The target is the murein DD-endopeptidase MepS/murein LD-carboxypeptidase of Gammaproteobacteria: MQWVVKHHHWQASQDEFENLVRNVDVKSRIMDQYADWKGVRYRLGGSTKKGIDCSGFVQRTFREQFGLELPRSTYEQQEMGKSVSRSNLRTGDLVLFRAGSTGRHVGIYIGNNQFVHASTSSGVIISSMNEPYWKKRYNEARRVLSRS

The starting design is a 94-residue minibinder: DEEEEEEEETEEQIEWLERILKKLKEIFERQKNNGSISRELYIALIAGLKFIRYFLFFLKKQGGDEELIEKLEELYEEAKELLKEVQENLEEQQ

A model of the two together, with the target as the first chain:
């Protein structure tokens, strides 16, 4: 009986530890992308350092940092992965807002109610989900990174 | 038999911990190059040290293989050293 109880707690402890390591790894990779792209201006339909839009930045980030090809458009991206409630957000989740010229805006959650995105007004920047503009426009979140 | 299966599971867990520690070292180097050490890295290392400590206690209480215990103790010390470096870098960011 003690062996069975210890193995059960062991698996749960191992899962918790793996989640912490994955979380920090994911954040580190996203922050590398941010450091490289910080301040790049917004351009609808753009995908380069001369200008990039929100879904383009997400697509490049996941391709370059995670080897995961996401669709080009925000509408397609919001259908990817699993739906995630705001209370269960973790680093790497896509956060979607009712904003922008197409009616949808996407960023990448990095913890502490912050997300990285290509902002229409400021280019590639970190913003807060608690800021009134973004809080009011929050729509949903999608988890596209699988548990490994 | 059961004893042999438990030793294989122990070896697999130690190999898993080795891979995790390598990954945490790589993450630390990445964050140093970015100039931004995260609290998440510190938290993960604290959890890892607690995990390894518990694993060592379990193996020693069971009379586990001494070679595997020594290897796990080496991993524990490596993780402690990494945590110390992370703490020092976090304090410098203040």
């Amino acid at each position: 009986m003690q062996w069975v109880v210890k193995h059960h707690h062991w698996q749960a402890s191992q899962d918790e530890f793996e989640n912490l390591v994955r979380n920090v790894d994911v954040k580190s990779r996203i922050m590398d992308q941010y450091a490289d792209w910080k301040g790049v201006r917004y351009r609808l339909g753009g995908s380069t350092k001369k200008g990039i839009d929100c879904s383009g930045f997400v697509q490049r980030t996941f391709r370059e940092q995670f080897g995961l090809e996401l669709p080009r458009s925000t509408y397609e991206q919001q259908e990817m992965g699993k739906s995630v409630s705001r209370s269960n957000l973790r680093t790497g989740d896509l956060v979607l807002f009712r904003a922008g010229s197409t009616g949808r805006h996407v960023g990448i959650y990095i913890g502490n109610n912050q997300f990285v995105h290509a902002s229409t007004s400021s280019g590639v920047i970190i913003s807060s989900m608690n800021e009134p503009y973004w809080k009011k426009r929050y729509n949903e979140a999608r988890r596209v990174l699988s548990r490994s | 038999d059961e004893e042999e299966e438990e030793e294989e599971e122990t070896e697999e867990q130690i190999e898993w911990l080795e891979r995790i520690l390598k990954k945490l070292k790589e993450i630390f180097e990445r964050q140093k190059n970015n100039g931004s050490i995260s609290r998440e890295l510190y938290i993960a290392l604290i959890a890892g040290l607690k995990f390894i400590r518990y694993f060592l206690f379990f193996l020693k209480k069971q009379g586990g293989d001494e070679e595997l215990i020594e290897k796990l103790e080496e991993l524990y010390e490596e993780a402690k050293e990494l945590l110390k470096e992370v703490q020092e870098n976090l304090e410098e960011q203040q």

The site is a largely helical surface of the target, running from Trp3 to Ala35. Trp10, Phe17, Leu20, Val21 and Val24 form a hydrophobic stripe, bordered by polar residues such as Gln14, Glu18, Asp25, Lys27 and Asp32. The binder meets it with its first and second helices. All structures and binding outcomes here are computed predictions, and none comes from an assay.

## Step 1: positions 41 and 48

The binder's second helix receives phenylalanine in place of Leu41, which rests against target Val24, and methionine in place of Gly48, which grazes target Phe17. The pair likely makes the binder neither tighter nor looser than the starting design, and is not kept.

Phe41 still meets Val24 and Met48 packs against Phe17, but the binder shifts, and its Arg30 and Asn34 lose their polar bonds to target Asp32. These losses may offset the added packing.

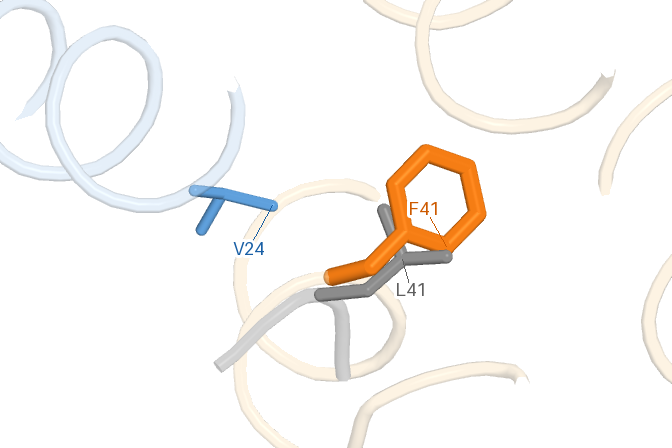
Phenylalanine in place of Leu41 beside target Val24, with the old side chain gray, the new one orange and the target blue. Here and below, any dashes link polar atoms that lie close in one sampled model; some don't hold up in repeat predictions, and the text doesn't count them.

## Step 2: positions 13 and 44

Glutamate in place of Gln13 alters a first-helix residue hydrogen-bonded to target Gln14, and glutamine in place of Ala44 alters a second-helix contact with target Leu20. Modelled with the target, the variant appears a far weaker binder than the running best and is discarded.

No reliable binding arrangement emerges. A longer, polar side chain at 44 may fit poorly against the hydrophobic stripe, although Glu13 could also contribute.

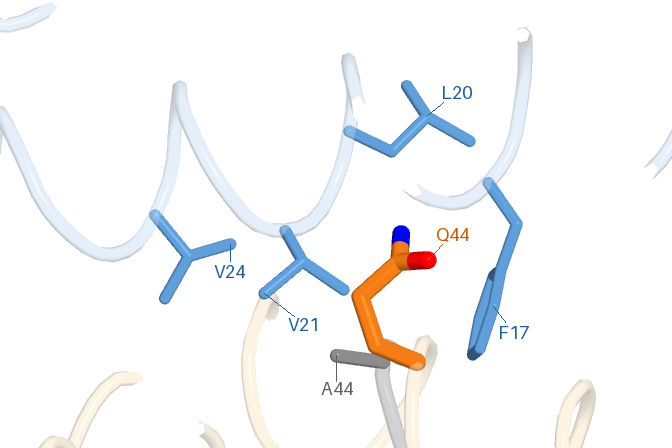
Glutamine in place of Ala44, with target Phe17, Leu20, Val21 and Val24.

## Step 3: positions 31, 40 and 54

This step puts proline in place of Gln31, tryptophan in place of Glu40 and tryptophan in place of Tyr54. Gln31 brushes target Val24 and Ser28, Glu40 packs against Val24 and forms a salt bridge with Lys27, and Tyr54 lies against Trp10. Binding is expected to decrease sharply, and the running best stands.

Both tryptophans preserve the packing, but Pro31 makes no steady contact, the Lys27 salt bridge is gone, and binder Arg30 and Asn34 lose their bonds to target Asp32. Proline may distort the first helix, though no single substitution can be blamed.

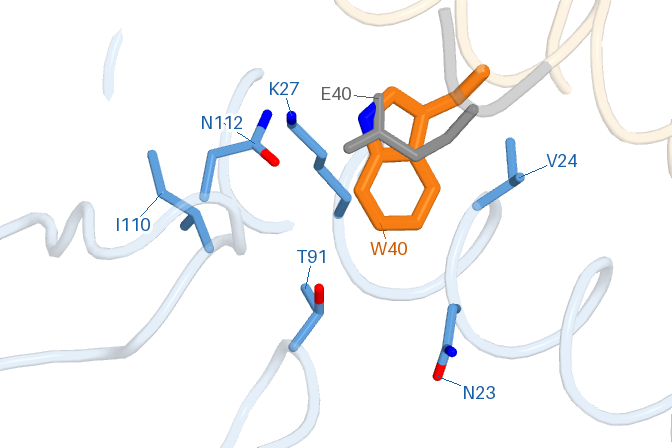
Tryptophan in place of Glu40, with target residues including Val24, Lys27 and Asn112.

## Step 4: position 54

Glycine in place of Tyr54 removes a second-helix ring that packs against target Trp10. Predicted affinity shows no real departure from the running best, and the substitution is not kept.

Gly54 scarcely reaches Trp10. The tyrosine seems dispensable, perhaps because binder Phe51 and Phe55 also cover that residue.

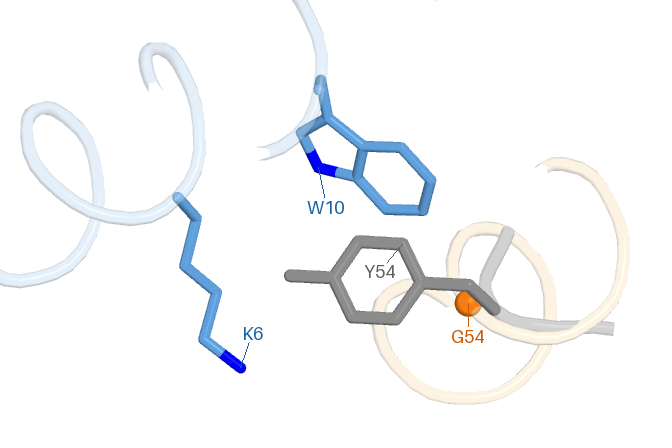
Glycine in place of Tyr54, near target Lys6 and Trp10.

## Step 5: position 54

Histidine in place of Tyr54 sets a smaller, more polar ring at the same contact with target Trp10. This likely leaves the binder about as tight as the running best, so tyrosine stays.

His54 makes only marginal contact with Trp10. Together with the glycine variant, this suggests that position 54 contributes little.

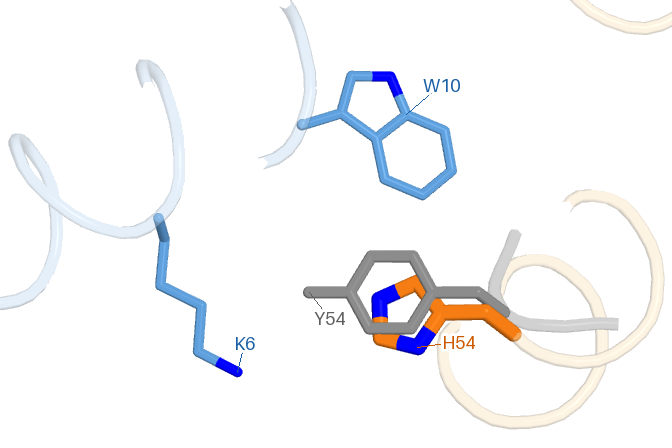
Histidine in place of Tyr54, near target Lys6 and Trp10.

## Step 6: positions 9, 13 and 41

The binder takes aspartate in place of Glu9, arginine in place of Gln13 and glutamine in place of Leu41. Glu9 has no steady partner, Gln13 hydrogen-bonds to target Gln14, and Leu41 touches target Val24. In the model, the variant seems no different as a binder, and it is set aside.

Asp9 remains unengaged, Arg13 keeps the hydrogen bond and adds packing on Trp10, and Gln41 still meets Val24. Binder Phe58 and Gln62 also reach target Trp10 and Trp3, respectively. The contacts do not explain why these additions bring no gain.

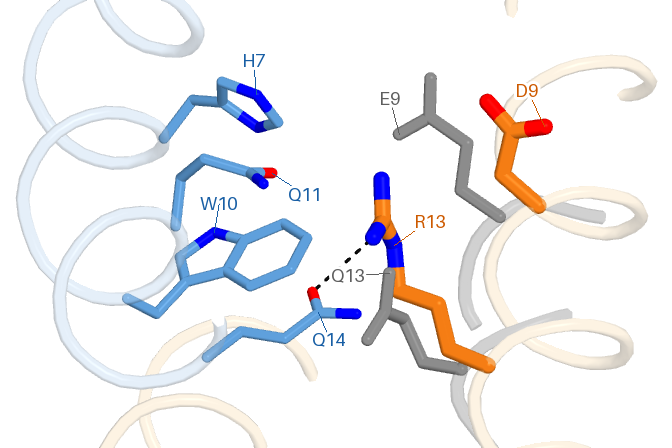
Arginine in place of Gln13 and aspartate in place of Glu9, with target His7, Trp10, Gln11 and Gln14.

## Step 7: positions 40 and 51

Glutamine in place of Glu40 neutralizes the partner of target Lys27, while valine in place of Phe51 shrinks a residue spanning target Trp10, Ser13, Gln14 and Phe17. Binding is expected to stay level with the running best, and neither substitution is retained.

Gln40 touches only Val24, and Val51 loses Trp10 but keeps its other partners. Neither the salt bridge nor the large ring appears essential.

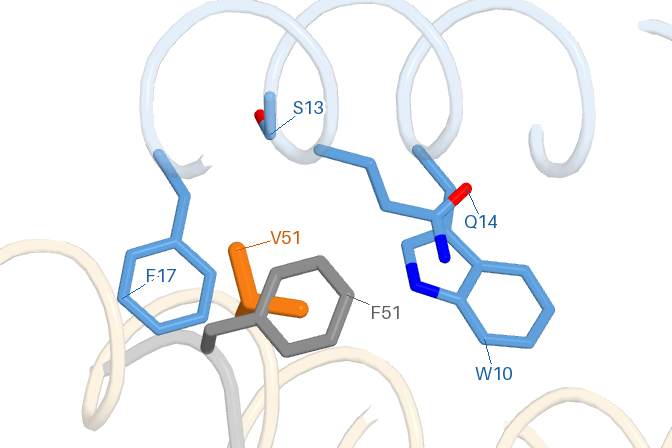
Valine in place of Phe51, with target Trp10, Ser13, Gln14 and Phe17.

## Step 8: positions 27 and 44

Methionine in place of Ile27 changes a first-helix contact with target Val24 and Asp25, and glutamate in place of Ala44 changes the contact with target Leu20. Predicted affinity declines steeply from the running best, and the pair is dropped.

The binder cannot be placed with confidence. As in step 2, position 44 is larger and more polar, and burying a charge beside Leu20 would plausibly be costly. The effect of Met27 is unresolved.

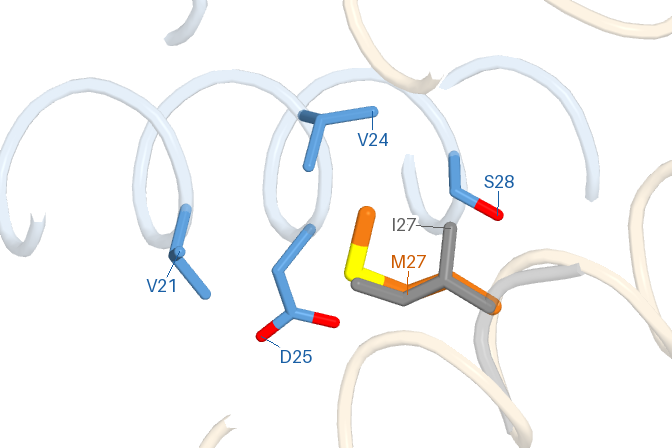
Methionine in place of Ile27, overlaid on the earlier design's pose, with target Val21, Val24, Asp25 and Ser28.

## Step 9: positions 27 and 40

The substitutions are tryptophan in place of Ile27, which lies against target Val24 and Asp25, and alanine in place of Glu40, which contacts target Val24 and Lys27. They likely make the binder looser than the running best and are not kept.

Trp27 additionally reaches Val21, while Ala40 hardly meets Val24 and loses Lys27. Binder Leu24 leaves target Val21, and hydrogen bonds to target Glu18 and Asp32 disappear. Since step 7 tolerates losing the salt bridge, crowding by tryptophan is a plausible, unproven cause.

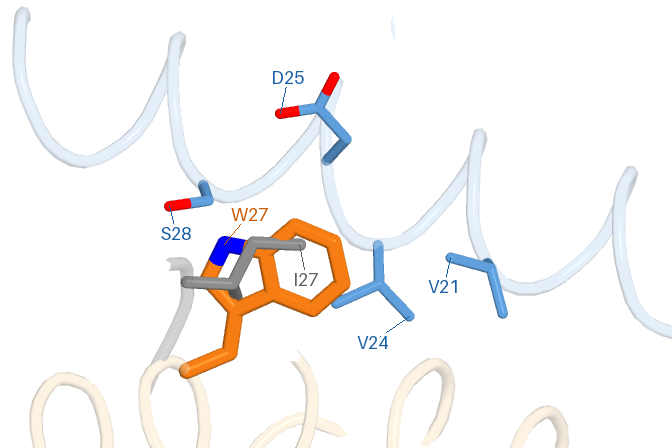
Tryptophan in place of Ile27, with target Val21, Val24, Asp25 and Ser28.

## Step 10: positions 27 and 44

Proline in place of Ile27, the contact with target Val24 and Asp25, accompanies glutamate in place of Ala44, the contact with target Leu20. The modelled variant appears a much weaker binder and is discarded.

Again no dependable complex emerges. Proline may disrupt the first helix, but all three variants that replace Ala44 share this result, which points toward a need for a small, nonpolar residue there.

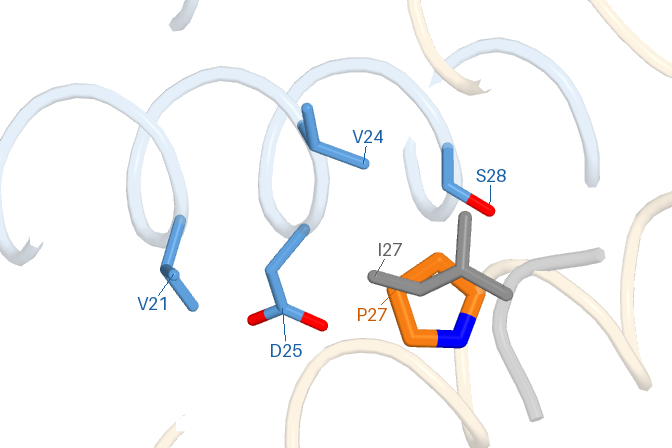
Proline in place of Ile27, with target Val21, Val24, Asp25 and Ser28.

## Step 11: positions 13 and 33

The first helix receives valine in place of Gln13, which hydrogen-bonds to target Gln14, and lysine in place of Asn33, which has no steady contact. Binding is expected to increase, and this variant becomes the running best.

Val13 only brushes Gln14, while Lys33 forms a salt bridge with target Asp32 and binder Arg30 gives up its own. Binder Phe58 gains contact with target Trp10. The new charge pair may help, but its effect cannot be separated from that of valine.

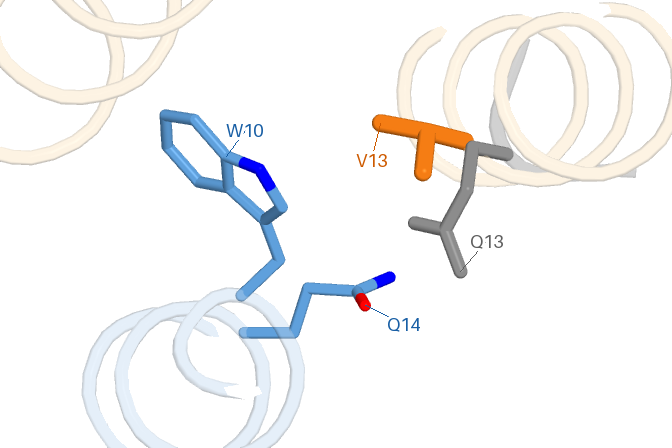
Valine in place of Gln13, with target Trp10 and Gln14.

## Step 12: position 23

Leucine in place of Lys23 changes a first-helix residue that packs against target Val21. Predicted affinity improves on the running best, and the substitution is carried forward.

Leu23 keeps that contact, and binder Trp16 regains packing on target Glu18. Leucine probably suits valine better than a flexible, charged lysine does. It also removes a positive charge that approaches target Arg29 in several earlier variants.

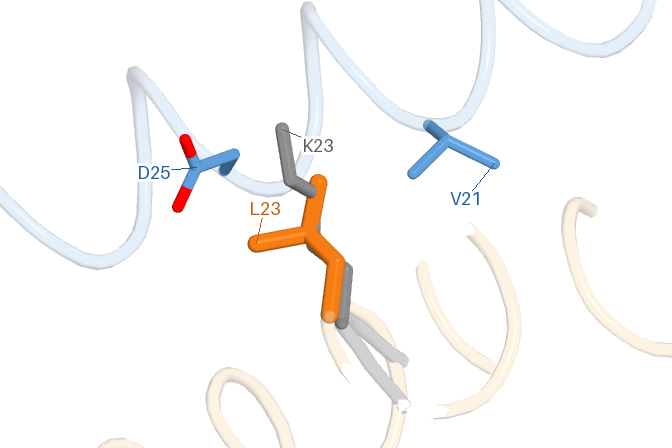
Leucine in place of Lys23, with target Val21 and Asp25.

## Step 13: positions 9, 16 and 31

The first helix takes methionine in place of Glu9, phenylalanine in place of Trp16 and glutamate in place of Gln31. Glu9 is unengaged, Trp16 packs against target Gln14, Phe17 and Glu18 and hydrogen-bonds to the last, and Gln31 grazes target Val24 and Ser28. The combination likely makes the binder tighter and becomes the running best.

Met9 packs against target Trp3, His7 and Trp10, Phe16 keeps the packing without the hydrogen bond, and Glu31 settles against Ser28. Binder Arg19 gains a salt bridge with Glu18. Covering the aromatic patch with methionine, where aspartate makes no steady contact, may explain the gain, though the three substitutions are not tested separately.

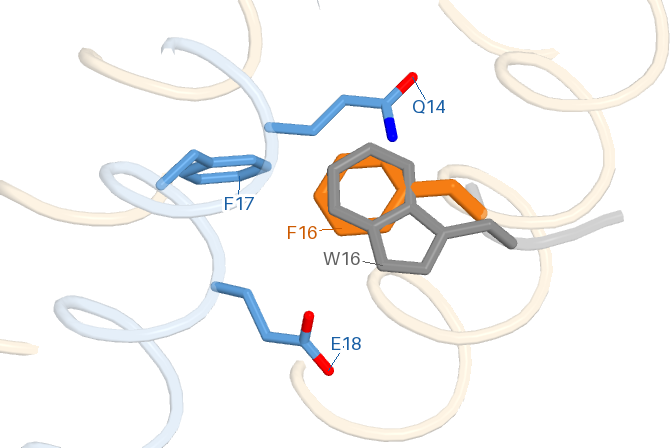
Phenylalanine in place of Trp16, with target Gln14, Phe17 and Glu18.

## Step 14: position 27

Glycine in place of Ile27 removes the side chain lying against target Val24 and Asp25. In the modelled complex, the variant seems a weaker binder than the running best, so isoleucine stays.

Gly27 just skims Val24 and Ser28. Binder Leu24 and Leu41 pick up contact with Val24, apparently without compensating. This single substitution supports a role for Ile27, probably through packing and through greater helix stability than glycine provides.

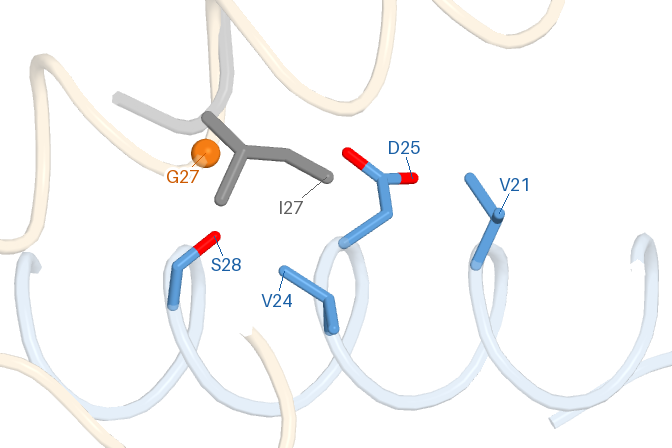
Glycine in place of Ile27, with target Val21, Val24, Asp25 and Ser28.

## Step 15: positions 1, 39 and 40

This step puts serine in place of Asp1, valine in place of Arg39 and aspartate in place of Glu40. Only Glu40 steadily contacts the target, at Val24 and Lys27. Binding is expected to stay about level, and the running best is unchanged.

Ser1 and Val39 remain unengaged, and Asp40 preserves both the packing and the salt bridge, consistent with the neutral outcome.

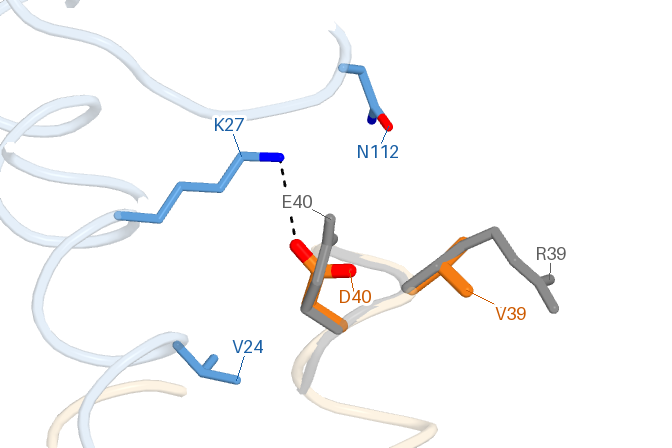
Aspartate in place of Glu40 and valine in place of Arg39, with target Val24, Lys27 and Asn112.

## The resulting design

The best design is that of step 13, carrying Met9, Val13, Phe16, Leu23, Glu31 and Lys33. It is predicted to bind far better than the starting design, with a confidently modelled interface.

Its sequence is: DEEEEEEEMTEEVIEFLERILKLLKEIFEREKKNGSISRELYIALIAGLKFIRYFLFFLKKQGGDEELIEKLEELYEEAKELLKEVQENLEEQQ

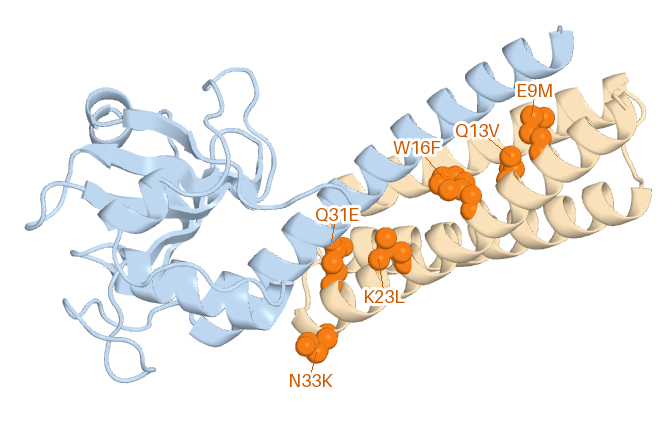
The final complex, with the target pale blue, the binder pale orange and the side chains that differ from the start as orange spheres.

The predictions favor nonpolar cover along the target's stripe. Binder Met9, Phe51, Phe55 and Phe58 surround target Trp10, Phe16 and Ile20 meet Phe17, Leu23 and Leu24 meet Val21, and Ile27 meets Val24. Leucine at 23 and isoleucine at 27 have the most direct support. Position 44, facing target Leu20, appears to need a small residue such as alanine.

At the margins, the favored design sets complementary charges against the target: binder Arg19 with Glu18, Arg30 with Asp25, Lys33 with Asp32, and Glu40 with Lys27, although the last seems optional. Position 54 tolerates much smaller residues, and 51 appears to accept valine. The predictions argue against glycine at 27 and, less directly, against tryptophan there, proline at 27 or 31, and larger polar or charged side chains at 44.